The target is a head decoration protein, a kind of protein that sits on the outside of a bacteriophage capsid; the sequence used may represent a single domain. Its binding site is built largely from strands, bordered by loops and part of a helix, and mixes acidic with hydrophobic side chains.

The target sequence is: MTVTHMRARIGAHVAGELDHVSRDGIVVVGGPYVSGTVLGEKDDGSFTQLDIAVDAAEANAAAVVLYGHIDSSEPTPAVAHARVCALYDSKMTWPDGITTVQKEAAVTALAEKQIVLR

The binder is a 122-residue nanobody that begins as: AVQLQASGGGFVQPGGSLRLSCAASGFTVSYTDVNWFRQAPGKEREFVSEIRVIGDPTYYADSVKGRFTISRDNSKNTVYLQMNSLRAEDTATYYCAKWKHISAGPGELYYWGQGTQVTVSS

Backbone model:
Amino acid sequence: MTVTHMRARIGAHVAGELDHVSRDGIVVVGGPYVSGTVLGEKDDGSFTQLDIAVDAAEANAAAVVLYGHIDSSEPTPAVAHARVCALYDSKMTWPDGITTVQKEAAVTALAEKQIVLR
Amino acid sequence: AVQLQASGGGFVQPGGSLRLSCAASGFTVSYTDVNWFRQAPGKEREFVSEIRVIGDPTYYADSVKGRFTISRDNSKNTVYLQMNSLRAEDTATYYCAKWKHISAGPGELYYWGQGTQVTVSS
């Protein structure tokens, strides 16, 4: 039996933002991802889901939050929240297995860019 | 490691042209926003031009609009600044820079390349 989940609205995680300033264009790799996914920046300038592995070499600091759904694993142009916005904490998508300590570190890293989770 | 190497500067007469190159290593120029800045002696570094990721939109300082063109060659992993109709006030060290999404400190928004000198004089 297959369960089909309704996808959240593209902007359901957005509480507020500075219009025309808060978002950047990026390239995302390693999808699929849903809107509200917390991303880290790779050395090559692309973005992937935050890497929480203890020995992660890249993408290991929360940098931006994906706006919009990505349905491909190939490099895909996308939009992300990069600064000066408030997002609903309960609507974020975190890596499986993230610990409380790791999540707190990621929240702090996002807040340093003025991406505030509420 | 992220590195940017600006080159192509030199001496040119007013009205002349130069093409600057920004060769990148350690990142892919088509995945990120890349900027040109310039700094004349005794002045603050100022924005010249930007090329962004999505749709390749380009932006220019008012002082260079219509004279300078930023472009990107993905096969060479290089960004260019074509500078036409050069004027004495364009004399400066020109820098290319890659936008950062993770900043360790205030004002640290870019990885900076080494600069290349452009001198416009008769």

Residues are numbered sequentially along each chain, without an antibody numbering scheme. All structures and changes in binding are computational predictions, unconfirmed by measurement. Each trial is compared with the parent sequence, the best design up to that point.

Trial 1 introduces I54V/H101Y. Binder I54, in CDR2, rests against target G25, P77 and A78. H101, in CDR3, hydrogen-bonds to target D24, makes backbone hydrogen bonds with E41 and K113, and lies against F47 and V64. The pair is favored by the calculation and enters the parent sequence. Y101 keeps the histidine's partners, although its bond to E41 gives way to packing; V54 loses A78, and binder W99 loses a hydrogen bond to D24. The larger ring may fill this partly polar surface better, but neither mutation is tested alone.

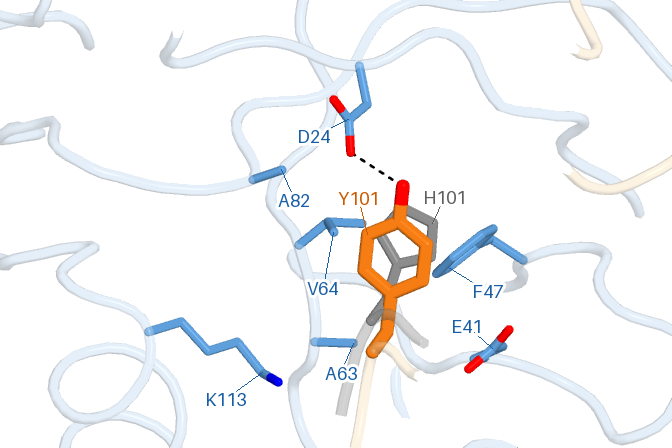
H101Y among target D24, E41, F47, V64 and K113, with the old side chain gray, the new one orange and target residues blue. Dashes in these pictures mark polar contacts in a single prediction; the description keeps to bonds found in a majority of the models.

Trial 2 makes T32V/W99Y/I102S. In CDR1, T32 has no steady partner; in CDR3, W99 grazes target R83 and I102 contacts target A61 and A63. By the model, the variant is more likely to bind, and all three mutations are carried forward. V32 now meets target G45, Y99 remains peripheral, and S102 hydrogen-bonds to target E41 through both backbone and side chain. Binder V53 also gains contact with target G25. Added packing and a hydroxyl suited to a carboxylate may both contribute.

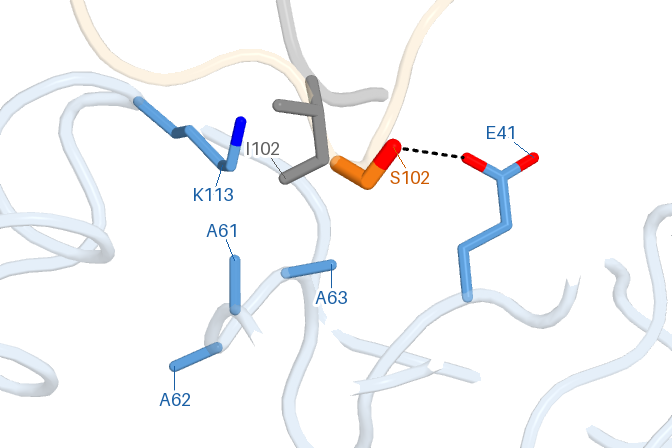
I102S beside target E41, A61 and A63.

Trial 3 applies T28K/V32T to CDR1, where T28 shares a backbone hydrogen bond with target D44 and V32 touches target G45. The calculation is essentially indifferent, and the parent sequence stands. K28 retains the bond, as expected of a main-chain interaction. The G45 contact disappears, as does that between binder V53 and target G25, suggesting that these are minor or that the lysine offsets their loss.

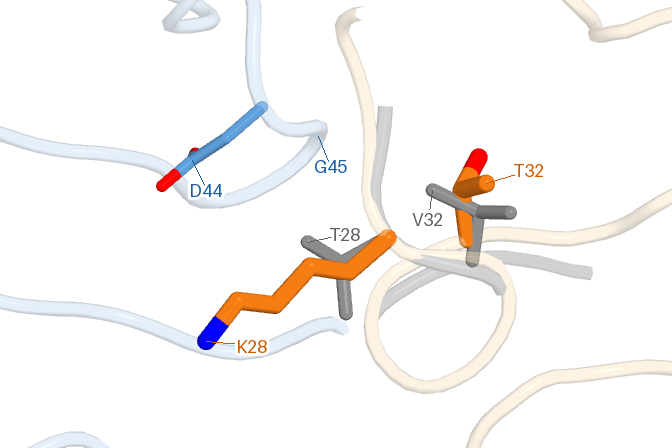
T28K/V32T with target D44 and G45.

Trial 4 tests Y31R/V53I. Binder Y31, in CDR1, lies across target V27, D44, G45 and S46, while V53, in CDR2, contacts target G25 and I26. The combination is strongly disfavored by the calculation. No reliable placement of the nanobody emerges, so new contacts cannot be read. Arginine may be a poor substitute for the flat aromatic ring despite the nearby acid, or isoleucine may crowd the strand.

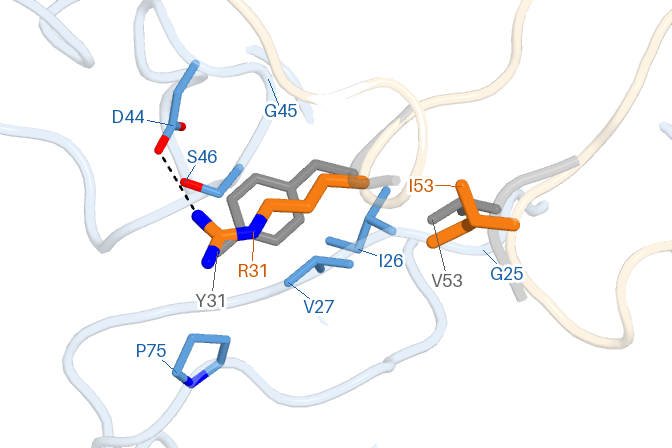
Y31R/V53I near target G25, I26, V27 and D44.

Trial 5 introduces Y101F/P106A in CDR3. Y101 hydrogen-bonds to target D24, has backbone bonds with E41 and K113, and nestles against E41, F47 and V64; P106 has no lasting contact. These mutations are predicted to destabilize the complex and are dropped. F101 preserves the packing and reaches target A82, but the hydrogen bonds to D24 and E41 are gone. The missing hydroxyl is a likely cause, although removing the proline could also loosen the loop.

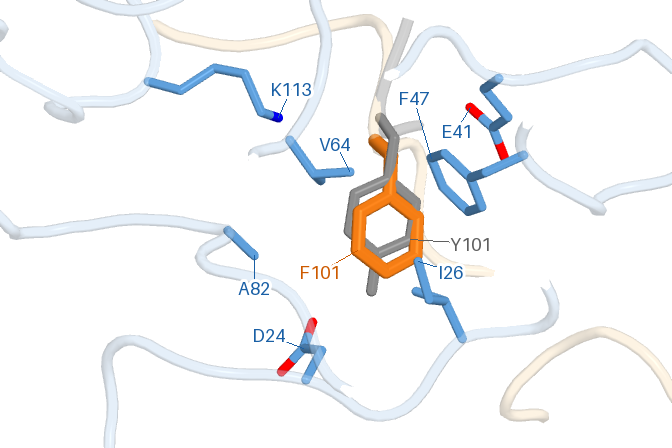
Y101F among target D24, E41, F47, V64 and A82.

Trial 6, Y31M/Y101N, replaces both the tyrosine covering target V27 and D44 to S46 and the tyrosine spanning target D24, F47 and V64. The model rates this variant far less likely to bind. It finds no dependable binding arrangement, plausibly because neither flexible methionine nor short, polar asparagine reproduces a broad aromatic face.

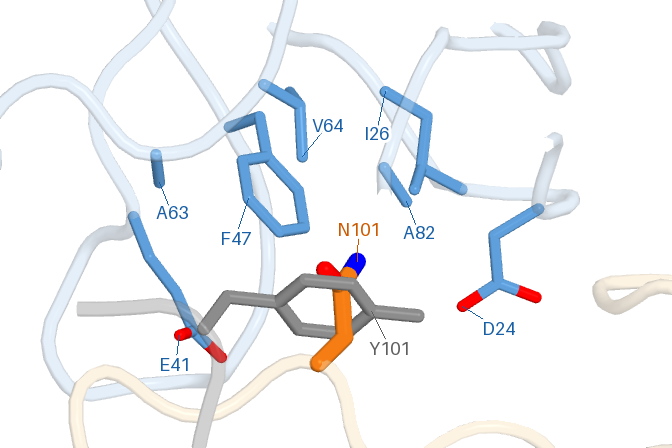
Y101N with target D24, E41, F47 and V64.

Trial 7 makes Y101M/S102K, exchanging the ring bonded to target D24 and the serine bonded to target E41. A large destabilization of the complex is predicted. M101 still touches E41 and F47 and keeps the backbone bond to K113, but loses D24 and V64. K102 lies along E41 and forms a salt bridge with target D43. The new charge pair apparently cannot repay the lost hydrogen bonds and ring packing.

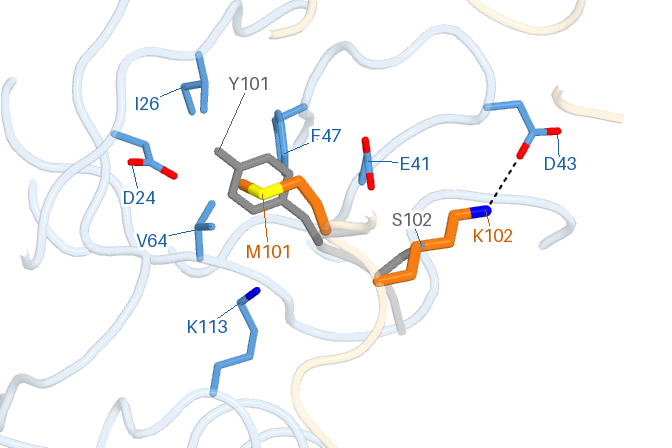
Y101M/S102K with target D24, E41, D43 and F47.

Trial 8 tests Y99L/Y101V. Binder Y99 only brushes target E41 and R83, whereas Y101 engages D24, E41, F47, V64 and K113. The calculation heavily disfavors the pair. L99 grazes D24, and V101 contacts target D24, I26 and F47 with none of the tyrosine's hydrogen bonds; binder F27 also leaves target D44. Short, branched valine probably cannot satisfy the polar and hydrophobic parts of this surface together.

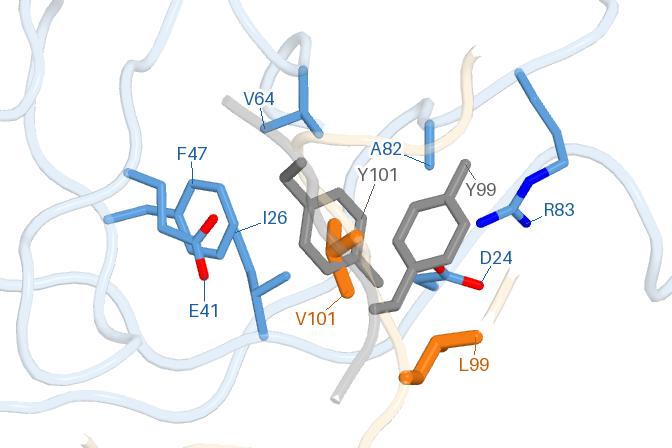
Y99L/Y101V near target D24, I26, F47 and R83.

Trial 9 pairs G26M/Y101S. Binder G26, in CDR1, skims target D43 and D44, and Y101 again starts from its seat on target F47 and V64. Binding becomes much less likely, by the model. The complex has no trustworthy geometry to inspect. A hydroxyl without the ring that positions it may be insufficient, though the loss of glycine's flexibility could also matter.

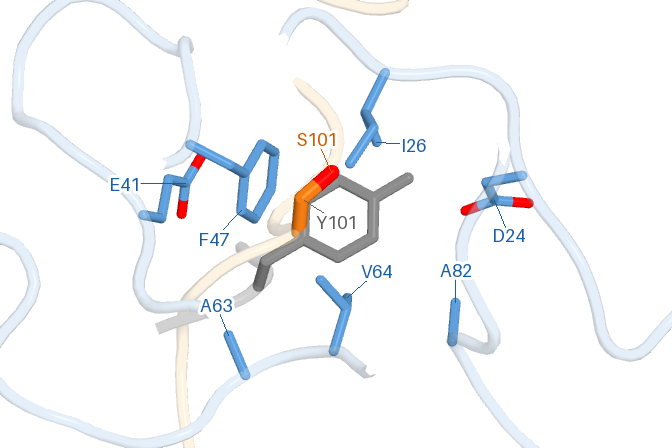
Y101S, with the variant laid onto the earlier design's pose, near target D24, F47 and V64.

Trial 10 applies R52S/V54I/G105S. In CDR2, R52 has no steady partner and V54 contacts target G25 and P77; in CDR3, G105 lightly touches target E112. The set is disfavored by the calculation, so the parent sequence is still that of trial 2. I54 keeps G25 and trades P77 for A78, while neither serine engages the target. These small contact changes do not clearly explain the result.

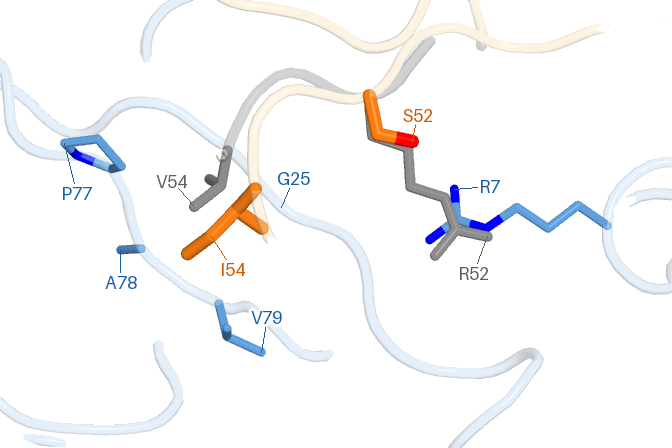
R52S/V54I, with the old binder laid onto the new pose, near target G25, P77 and A78.

Trial 11 makes V54I/P57S in CDR2, where V54 rests on target G25 and P77, and P57 makes no persistent contact. The mutations are predicted to stabilize the complex, and both join the parent sequence. I54 has the same partners as valine, S57 has none, and binder V53 eases away from G25, so the contacts leave the gain unexplained. Since V54I also occurs in trial 10, the accompanying mutations probably decide the difference, perhaps through loop conformation.

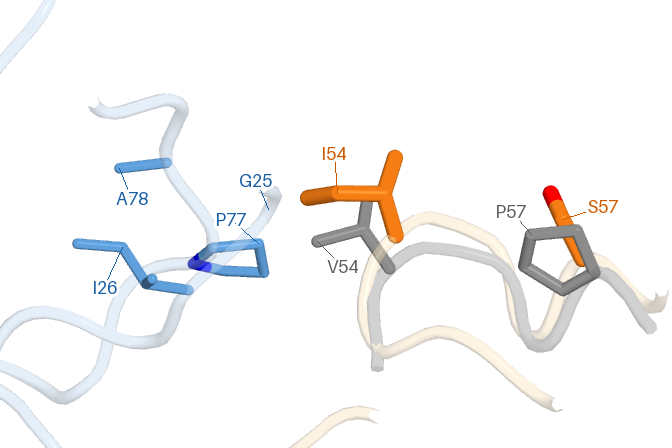
V54I/P57S with target G25, I26, P77 and A78.

Trial 12 introduces S30T/Y31P in CDR1. S30 grazes target V27, and Y31 covers target V27, D44 and S46. By the model, the resulting nanobody is far less likely to bind. Neither new residue holds the target, and the binder shifts: its V2 meets target D44 and its V29 meets target V27 and P75, while the T28 backbone bond and V32 packing are lost. Proline removes the aromatic surface and restricts the backbone, which may unseat CDR1.

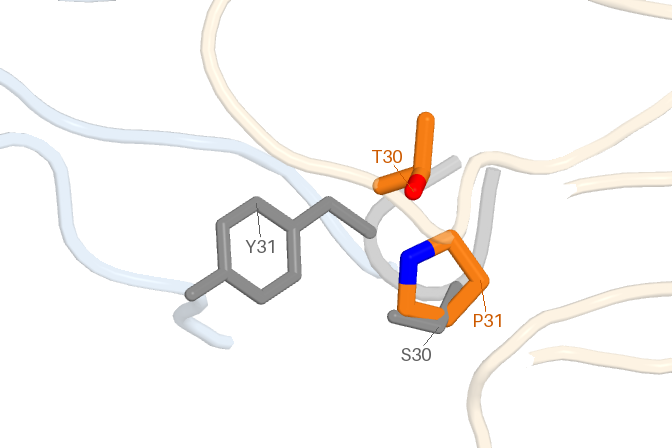
S30T/Y31P, with the old binder laid onto the new pose and no target residue close enough to draw.

Trial 13 tests Y101N/G105Q. Y101 bonds to target D24 and lies against D24, E41, F47 and V64, and in this parent sequence G105 makes a backbone hydrogen bond to target E112. The calculation strongly disfavors the change. N101 retains only F47 and the backbone bond to target K113, and Q105 disengages. New packing of binder V53 on target I26 and binder A104 on E112 seems inadequate to replace the lost interactions.

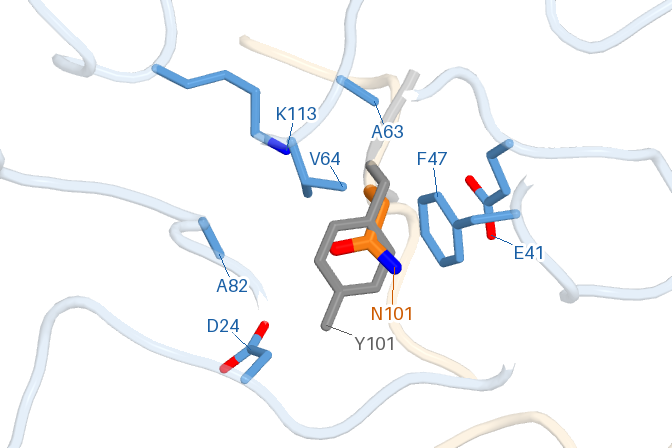
Y101N among target D24, F47, V64 and K113.

Trial 14, Y101L/G105S, alters the same tyrosine at target D24 and glycine at target E112. The predicted complex is greatly destabilized. L101 maintains contact with target F47, V64 and K113 but loses D24 and E41, and S105 has no steady partner. Although binder V53 gains packing and S102 regains a hydrogen bond to E41, hydrophobic bulk alone appears insufficient at position 101; G105S may share the cost.

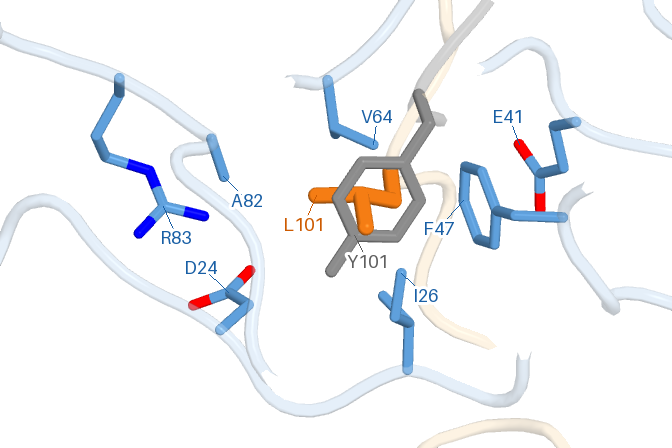
Y101L with target D24, E41, F47 and V64.

Trial 15 makes S30Y/V53N. Both binder residues touch the target only lightly, S30 at V27 and V53 along G25 to V27. The model finds binding much less likely. Y30 gains no partner, while N53 hydrogen-bonds to the backbone of G25 and leans on V27; binder I54 moves from G25 to V27. A polar amide may be costly to bury against this nonpolar stretch, even with a new bond.

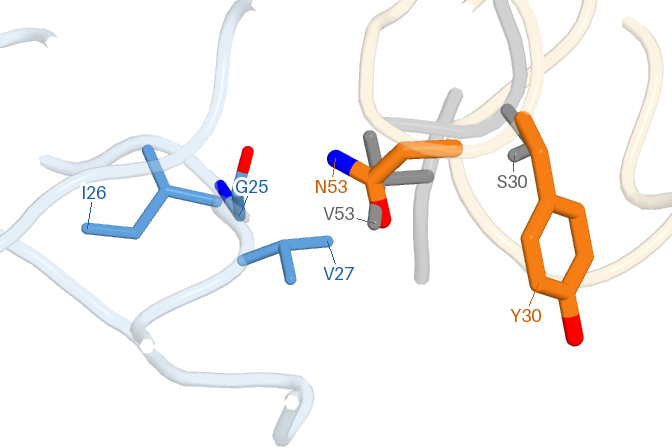
S30Y/V53N beside target G25, I26 and V27.

Trial 16 applies S30F/I54R, replacing the serine at the edge of target V27 and the isoleucine seated on target G25 and P77. This pair is sharply disfavored by the calculation. F30 merely brushes V27, and R54 loses P77 and scarcely reaches G25, although binder V53 gains packing on target G25 and I26. A long, charged side chain probably suits this small nonpolar patch poorly.

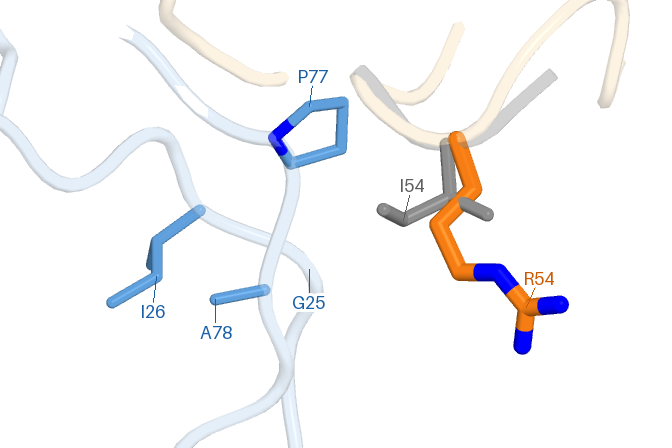
I54R near target G25, I26, P77 and A78.

Trial 17 introduces A104S/G105P in CDR3, where A104 grazes target E112 and G105 bonds to it through the backbone. Predicted binding is about unchanged, and the parent sequence is retained. Neither new residue keeps a steady contact, which suggests that the E112 bond is dispensable and that its loss is not the main cost in trials 13 and 14.

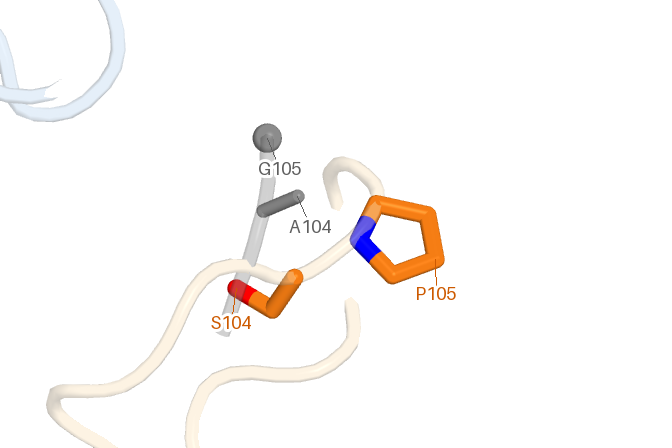
A104S/G105P, with the old binder laid onto the new pose and no target residue close enough to draw.

The best design overall comes from trial 11 and carries T32V/P57S/W99Y/H101Y/I102S, with position 54 restored to isoleucine. The calculation strongly favors it over the starting design, although confidence in its modelled interface is moderate.

Its sequence is: AVQLQASGGGFVQPGGSLRLSCAASGFTVSYVDVNWFRQAPGKEREFVSEIRVIGDSTYYADSVKGRFTISRDNSKNTVYLQMNSLRAEDTATYYCAKYKYSSAGPGELYYWGQGTQVTVSS

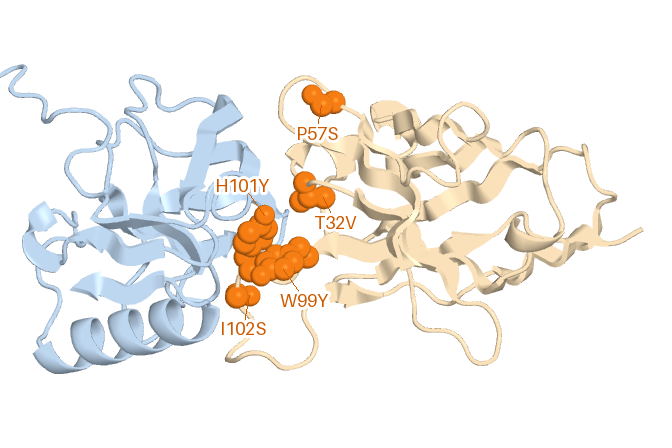
The whole final complex, with the target pale blue, the binder pale orange and side chains that differ from the start as orange spheres.

Against this target, the predictions favor a tyrosine at binder position 101, laying its ring on target F47 and V64 while hydrogen-bonding to D24, with backbone bonds to E41 and K113. Every variant that replaces this tyrosine is disfavored, the one with phenylalanine least, although each also carries another mutation. Nearby, binder K98 supplies a salt bridge to target E41, and the favored designs from trial 2 onward have a small polar residue at 102. In CDR1, the model prefers an aromatic Y31 over target V27, D44 and S46, supported by F27 and V32 packing and by a backbone bond at position 28 that survives a change of side chain. In CDR2, it prefers valine at 53 and valine or isoleucine at 54, facing the nonpolar surface around target G25 and P77. The calculations argue against removing either ring at 31 or 101, placing proline at 31, or putting polar or charged side chains at 53 and 54, even where a new hydrogen bond or salt bridge appears in exchange.